# Side chain by side chain: a minibinder for dihydrofolate reductase

Our starting design is a 68-residue minibinder with three helices, the first of which lies against a bacterial dihydrofolate reductase.

Target sequence: MRRVTLGLANSLDNYIARKDGGYDWIHWSKEVAEISSKFMKTVDALLIGRKTYEAMLKQGQTSYPGARNYVFTRAKKKSAALKKALAARKRADPNVEVVSTEATKFVRELKRQKGKGIVIFGGGELAKSLFEADLIDEVLLNIHPVLLGSGVPLFHEMKRQIDLDLVDCKVLKGGYLAVSYHVKRGS

Starting binder: VRNPEFFQFLIFRLIFEKEELEEKLKKEGFSEKEIKEKLKEFAKKKIEKNKIELKGSSKEFIDELFFQ

Structure prediction before any mutation:
Amino acid sequence: MRRVTLGLANSLDNYIARKDGGYDWIHWSKEVAEISSKFMKTVDALLIGRKTYEAMLKQGQTSYPGARNYVFTRAKKKSAALKKALAARKRADPNVEVVSTEATKFVRELKRQKGKGIVIFGGGELAKSLFEADLIDEVLLNIHPVLLGSGVPLFHEMKRQIDLDLVDCKVLKGGYLAVSYHVKRGS
Amino acid sequence: VRNPEFFQFLIFRLIFEKEELEEKLKKEGFSEKEIKEKLKEFAKKKIEKNKIELKGSSKEFIDELFFQ
């Protein structure tokens, strides 16, 4: 089955952004770029939440070109104009697919198909749904040696405990950690 | 609340596009010097187009990736 990965940069106290969405504290280096590039070559699908995709469109970004981009939207309450705009983007950018069906059902089927890995590109509600449906296989964290004190949480509240196995831990220059966890099933 | 994953998306896309352009230019027979110059022009256009604010480690990263 295809591997589903959640990959994030986080503070030691488990935030992914300041309260206002600020990410100035996130450290990018050649070392991080090499790890990220190597990982991205193992995937051919991105899962993108509605809010993340809307932010992409506002900045003139339509897709990640190295993979098929699945945009999840609960179109029930969206205007016909927004639905038309999203559909037009899909037609103009052939590697974008808008998914208006239930996300866990779609991802479960996608995992059974042939392909490379699948990565989650936001947001927290999509990740929560996939965790609770036992569809996430791997968690990659770039842990930053900083306490933000508050912010956007790395993980939303879950209905159950989810156990992890440490697979790899690299100490990066400047006290950052790149860690890989596999999600335990049936534990 | 801003979308923190959008900045990560931009960086990943920038890395992908840089590597793809670099590989293409190598296959077309451009010199290392010519490739560096073309990558600098690429980066300038992307920074301007996406209104990327270069501060702190993001500036150091972009400078290291493209301008060194």
């Amino acid at each position: 089955m295809r591997r589903v990965t959640l990959g994030l940069a986080n503070s030691l106290d488990n935030y992914i952004a300041r309260k206002d969405g600020g990410y100035d504290w996130i450290h990018w280096s050649k070392e991080v770029a090499e790890i990220s590039s190597k990982f991205m070559k193992t995937v051919d699908a991105l899962l993108i939440g509605r809010k993340t995709y809307e932010a992409m469109l506002k900045q003139g970004q339509t897709s990640y070109p190295g993979a098929r981009n699945y945009v999840f939207t609960r179109a029930k309450k969206k205007s016909a104009a927004l639905k038309k705009a999203l559909a037009a983007r899909k037609r103009a950018d052939p590697n974008v697919e808008v998914v208006s069906t239930e996300a866990t059902k779609f991802v479960r089927e996608l995992k059974r198909q042939k392909g490379k890995g699948i990565v989650i590109f936001g947001g927290g509600e999509l990740a929560k749904s996939l965790f609770e449906a036992d569809l996430i296989d791997e968690v990659l964290l770039n842990i930053h040696p900083v306490l933000l004190g508050s912010g956007v949480p790395l993980f939303h509240e879950m209905k159950r405990q989810i156990d992890l196995d440490l697979v790899d831990c690299k100490v990066l220059k400047g006290g950052y950690l790149a860690v890989s966890y596999h999600v335990k099933r049936g534990s | 609340v801003r979308n923190p994953e959008f900045f990560q998306f931009l960086i990943f896309r920038l890395i992908f596009e840089k590597e793809e352009l670099e590989e293409k230019l190598k296959k077309e027979g451009f010199s290392e010097k010519e490739i560096k110059e073309k990558l600098k022009e690429f980066a300038k256009k992307k920074i301007e187009k996406n209104k990327i604010e270069l501060k702190g480690s993001s500036k150091e990263f972009i400078d290291e990736l493209f301008f060194q």

Helix 1 supplies most of the interface. Binder F9 nestles among target M56, Y64 and F121, while binder F12 meets target W28, S36, M40 and F121. Further along, binder F16 covers target Y64 to G66, and binder E19 forms a salt bridge with target K41. Helix 2 adds a hydrogen bond to target Q61, and helix 3 rests near target W28 and K30.

The structures and binding effects below, however plausible, are computed rather than measured.

## 1. V1->M

Is V1->M a binding upgrade over the starting design?

Prediction: No, it's a sideways move.

At the binder's tip, valine only grazes target D20. The longer methionine settles against it, and binder Q8 meets target W28, but neither contact brings a clear benefit. The start remains the running best.

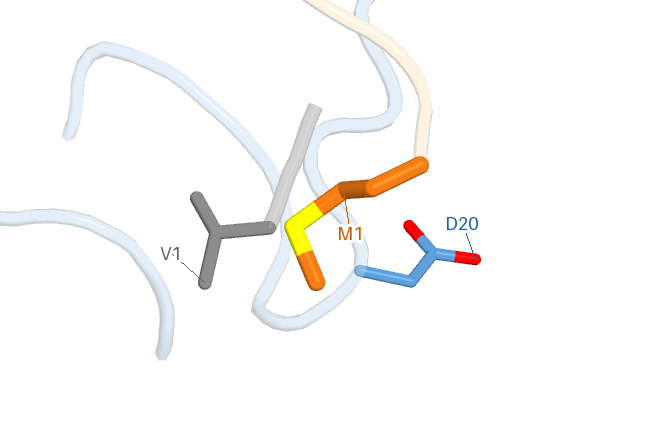
V1->M beside target D20, with the old binder laid onto the new pose, the old side chain gray, the new one orange and the target blue. Here and below, any dashes link polar atoms that lie close in one sampled model; a bond that most other predictions lack is treated as absent in the text.

## 2. P4->W

How does the P4->W variant stack up against the running best?

Prediction: Roughly level.

Proline, early in helix 1, touches target A17. Tryptophan spreads its rings across target I16, G21 and Y23 as well. Covering more surface is not enough here, so proline stays.

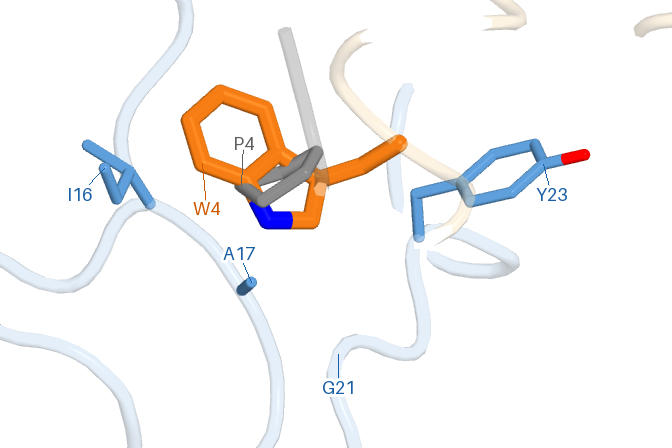
P4->W with target I16, A17, G21 and Y23.

## 3. P4->I/E64->Y

Does the P4->I/E64->Y variant bind more tightly than the running best?

Prediction: No, about as tightly.

Isoleucine trades target A17 for Y23 and I26, while tyrosine leans on target K30 as glutamate does. Elsewhere, binder F7 gains target W28 and binder I15 loses target A33. These exchanges may cancel out, and neither change is kept.

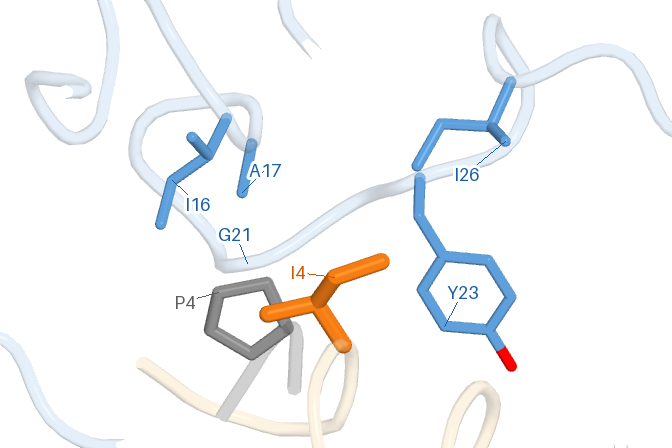
P4->I with target A17, Y23 and I26.

## 4. R2->Y/F12->W

Does R2->Y/F12->W improve affinity for the target?

Prediction: No, affinity is steady.

Binder R2 skims target D20 and G21, whereas tyrosine finds target Y23. At binder position 12, tryptophan keeps target M40 and F121 but exchanges W28 and S36 for Y64 and V119. The extra aromatic bulk shifts contacts without a net gain, and the pair is set aside.

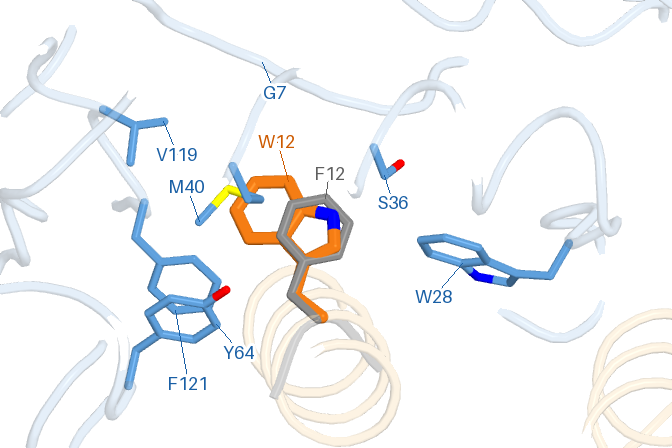
F12->W among target W28, S36, M40, Y64, V119 and F121.

## 5. I15->L

Does I15->L reduce how well the binder holds on?

Prediction: No, the hold is essentially unaffected.

Isoleucine and leucine are equal in size, and both rest against target A33. This small hydrophobic contact seems indifferent to where the chain branches. Isoleucine stays.

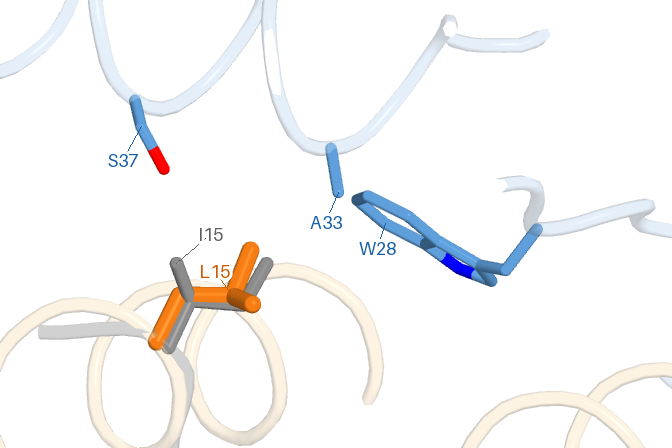
I15->L near target W28, A33 and S37.

## 6. F6->G/E64->F

Is F6->G/E64->F an upgrade over the running best?

Prediction: No, it's a sideways move.

Glycine gives up most of the ring's contact with target M56, Q59 and Q61, while the new binder F64 still meets target K30. Losing a large side chain for helix-loosening glycine often hurts, and the contacts don't explain why this pair is tolerated. Neither change is kept.

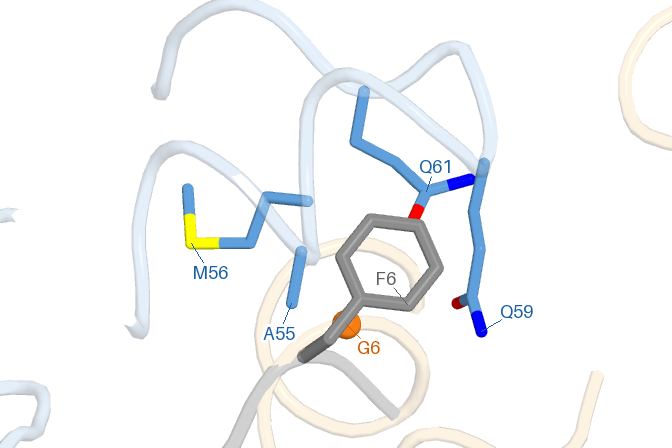
F6->G facing target A55, M56, Q59 and Q61.

## 7. L10->F

How does the L10->F variant compare with the running best on binding?

Prediction: Ahead of it.

Both side chains lie against target Q61, but a flat ring may offer the glutamine's amide a better surface. The benefit could also be indirect: binder F7 and Q8 now reach target W28, although hydrogen bonds from binder E19 to target S37 and binder N50 to target Q61 disappear. F10 is carried forward.

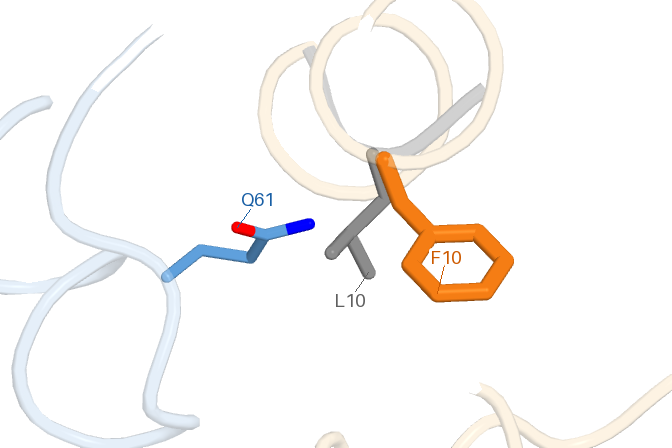
L10->F beside target Q61.

## 8. R13->A

Does the R13->A variant bind more tightly than the new running best?

Prediction: No, about as tightly.

Arginine hydrogen-bonds to the backbone of target S63 and touches target P65, while alanine hardly reaches the surface. Other residues may compensate, as binder E17 meets target P65 and binder K46 hydrogen-bonds to target Q61. Arginine stays.

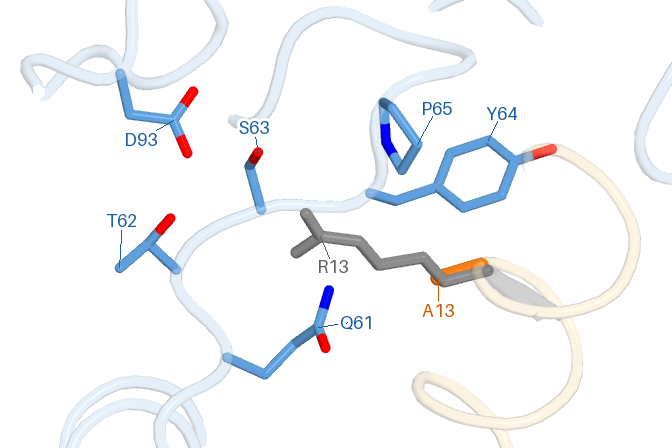
R13->A alongside target Q61, S63, Y64 and P65.

## 9. K46->E

Does K46->E improve the binder's affinity?

Prediction: No, affinity is steady.

Neither residue at this helix 2 position makes lasting contact with the target, which probably explains why reversing the charge matters little. Elsewhere, binder R2 gains a backbone hydrogen bond with target D20, and binder R13 loses its bond to target S63. Lysine stays.

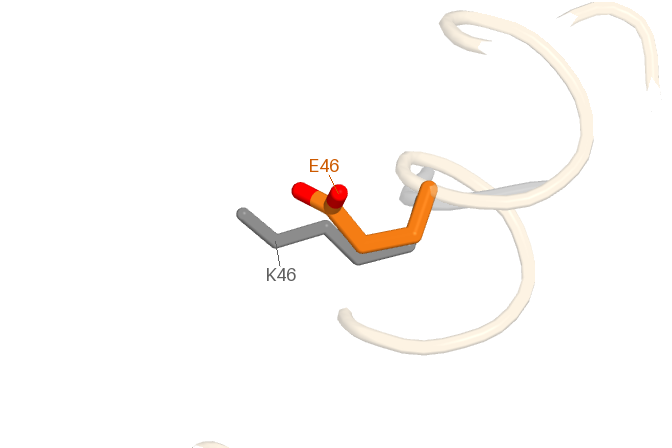
K46->E, with no target residue close enough to draw.

## 10. F6->L/R13->Y

Does F6->L/R13->Y loosen the binder's hold?

Prediction: No, the hold is much the same.

Leucine keeps target M56 and swaps Q59 and Q61 for A55 and F121. Tyrosine gives up arginine's hydrogen bond but reaches target M40, L46 and Y64. Meanwhile binder F9 loses target L46 and M56, so the packing seems merely redistributed. Neither change is kept.

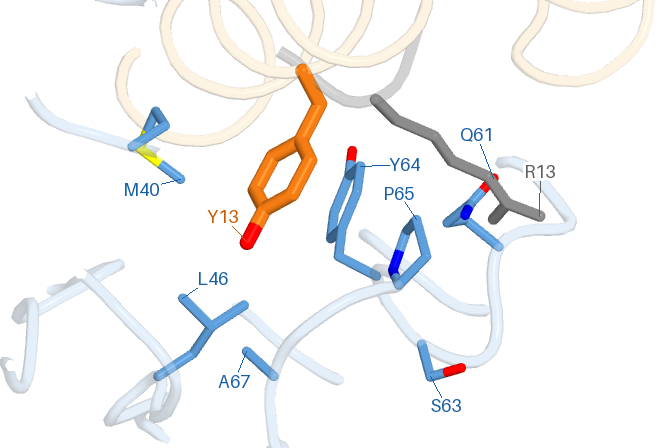
R13->Y with target M40, L46, S63, Y64 and P65.

## 11. F12->L

Is F12->L a binding upgrade over the running best?

Prediction: Yes, it's an upgrade.

In the running best, binder F12 touches target W28, S36, M40 and Y64. Leucine exchanges Y64 for F121 and keeps the rest, while binder Q8 gains a hydrogen bond to target W28 and contact with target I26. A smaller side chain that is still hydrophobic may let helix 1 seat more comfortably. L12 joins F10 in the running best.

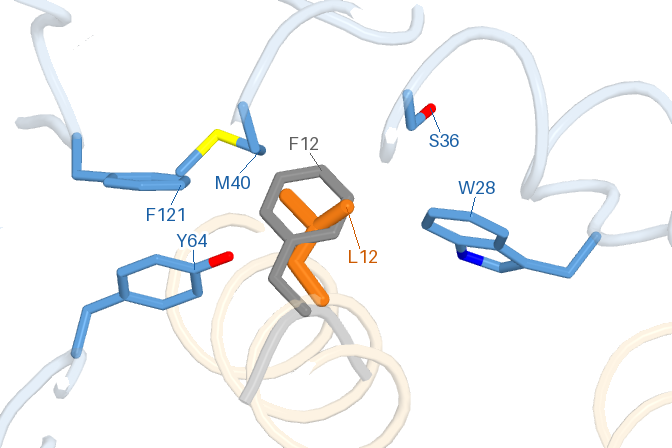
F12->L among target W28, S36, M40, Y64 and F121.

## 12. R2->K

Does the R2->K variant bind more tightly than the running best?

Prediction: No, about as tightly.

Arginine rests on target G21. Lysine stretches along the target loop from D20 to G22 and forms a salt bridge with D20. Charge pairs between loops often earn little because water competes for them, which may apply here. The running best is unchanged.

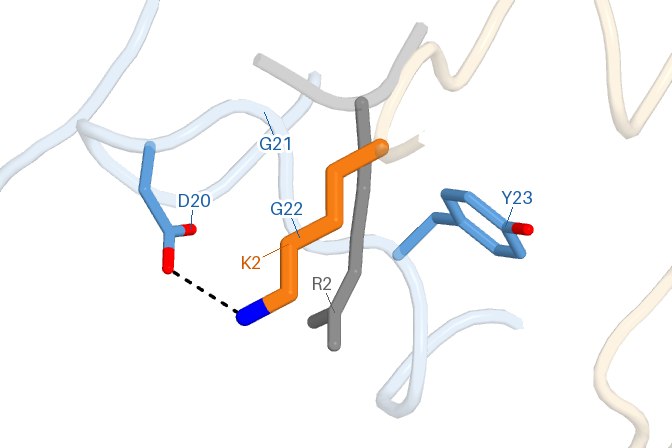
R2->K beside target D20, G21, G22 and Y23.

## 13. F9->Y/K51->G

Does F9->Y/K51->G improve affinity for the target?

Prediction: No, affinity drops.

Tyrosine keeps most of phenylalanine's neighbors and hydrogen-bonds to the backbone of target S63 and Y64, but loses target L46. Glycine removes a glancing contact with target Q59. Burying a hydroxyl may cost more than its bonds repay, or glycine may slacken the binder's loop. This variant cannot separate the two, and both are dropped.

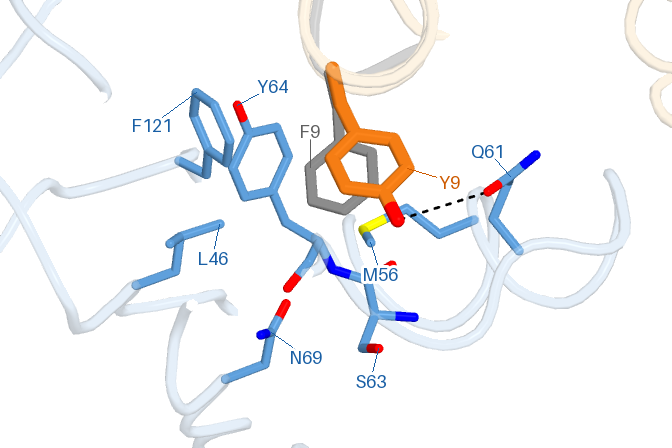
F9->Y among target L46, M56, S63, Y64 and F121.

## 14. L12->T

Does L12->T reduce how well the binder holds on?

Prediction: Yes, the hold is reduced.

Leucine spans target W28, S36, M40 and F121, while threonine reaches only M40. Short, polar and less suited to a helix, it probably leaves this largely hydrophobic pocket underfilled. Leucine stays.

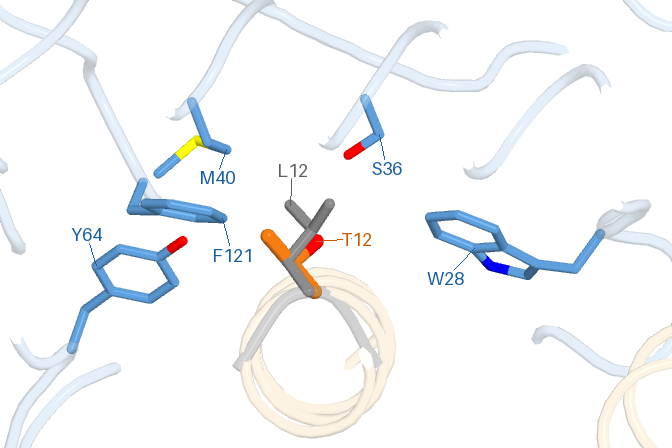
L12->T with target W28, S36, M40 and F121.

## 15. R2->K/F6->V

Is R2->K/F6->V an upgrade over the running best?

Prediction: Yes, it's an upgrade.

Lysine again forms the salt bridge with target D20. Valine keeps phenylalanine's contacts with target M56 and Q59 and adds A55, while its backbone hydrogen-bonds to target Q61. Binder I15 also gains target W28.

Since R2->K alone comes out level, the gain probably depends on valine, either by itself or together with lysine. Its compact shape may allow a closer approach. Both changes are carried forward.

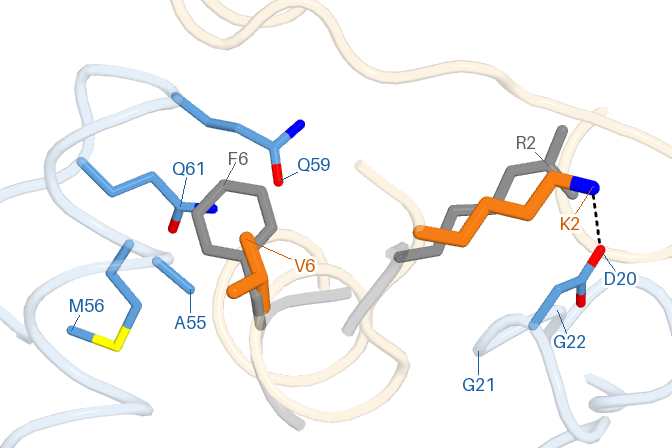
R2->K and F6->V with target D20, G21, G22, A55, M56, Q59 and Q61.

## 16. V1->I

How does the V1->I variant stack up against the running best?

Prediction: Roughly level.

Valine just brushes target Q59, and isoleucine finds no stable partner. Binder I15 slips off target W28 at no evident cost. As with methionine earlier, the binder's tip seems to matter little, and valine stays.

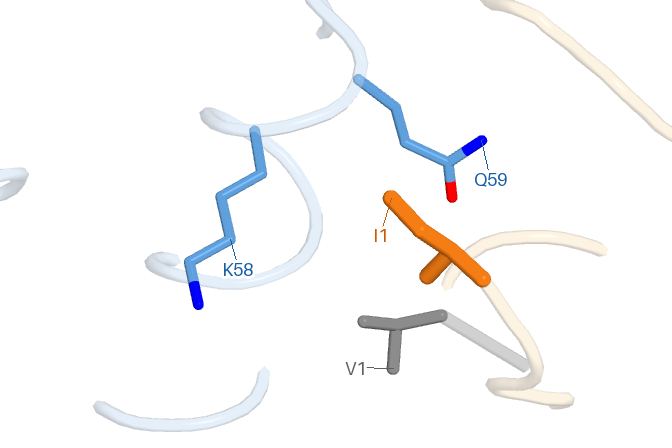
V1->I near target K58 and Q59.

## 17. R13->K

Does the R13->K variant bind more tightly than the running best?

Prediction: No, about as tightly.

Arginine here lies against target Q61 and P65. Lysine keeps the positive charge, touches target Y64 and P65, and hydrogen-bonds to the backbone of target S63. Lost hydrogen bonds from binder K51 to target Q59 and binder S57 to target I26 may offset that. Arginine stays.

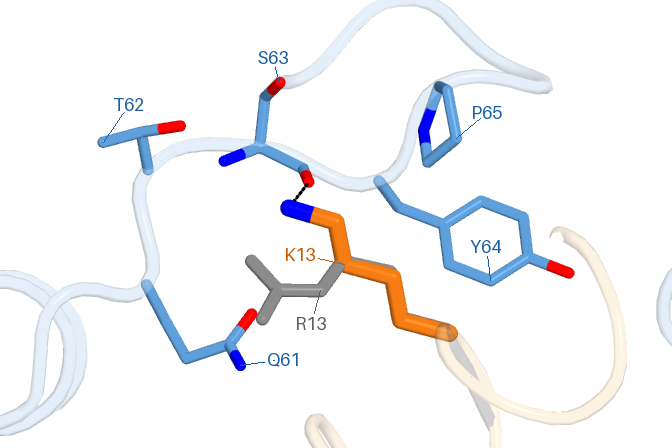
R13->K alongside target Q61, S63, Y64 and P65.

## 18. E64->K

Does E64->K improve the binder's affinity?

Prediction: No, affinity is steady.

Glutamate forms a salt bridge with target K30, and lysine loses touch with the target. That bridge appears dispensable, in keeping with the level variants carrying tyrosine or phenylalanine here. Glutamate stays.

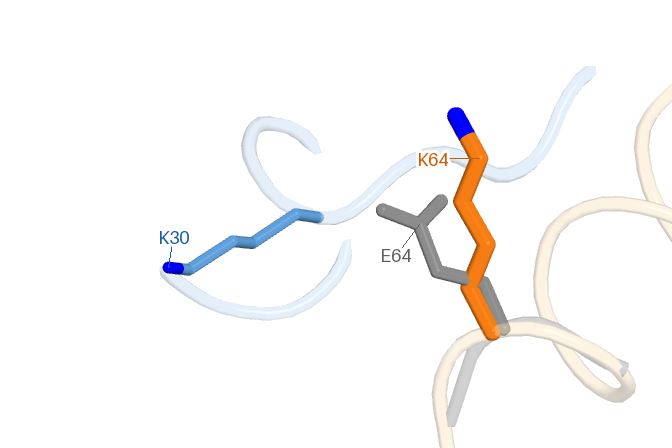
E64->K near target K30.

## The overall best design

Variant 15 is the overall best, carrying R2->K/F6->V/L10->F/F12->L. It is predicted to bind far better than the start, and its interface is modelled with confidence.

Final binder: VKNPEVFQFFILRLIFEKEELEEKLKKEGFSEKEIKEKLKEFAKKKIEKNKIELKGSSKEFIDELFFQ

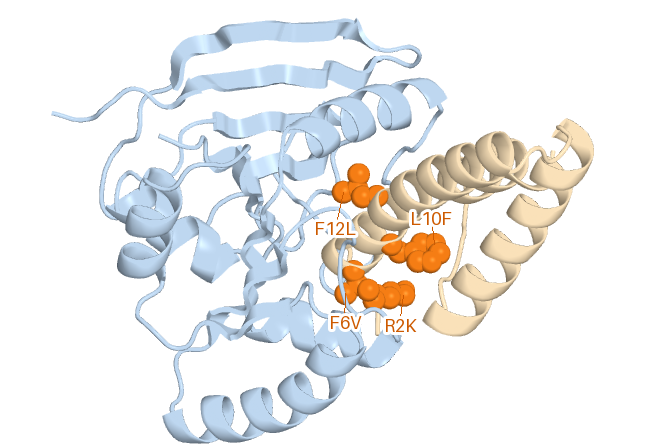
The final complex, with the target pale blue, the binder pale orange and side chains that differ from the start as orange spheres.

## What this target wants from a binder

The predictions favor a hydrophobic face on helix 1, with each side chain sized to its site. At binder position 12, facing target W28 and F121, leucine beats both phenylalanine and threonine. At position 10, against target Q61, phenylalanine beats leucine. At position 6, beside target A55 and M56, valine is favored, though it is only tested together with binder K2.

Binder F9 stays lodged among target L46, M56, Y64 and F121. Binder F7, I11 and F61 gather around target W28, and binder F16 covers target P65, but no variant tests these four.

The predictions argue against a small polar residue at binder position 12 and against the F9->Y/K51->G pair. They show little response to the changes tried at binder positions 1, 4, 13, 15, 46 and 64, even when contacts are added. What they favor most is a well-fitted set of nonpolar side chains from position 6 to position 12.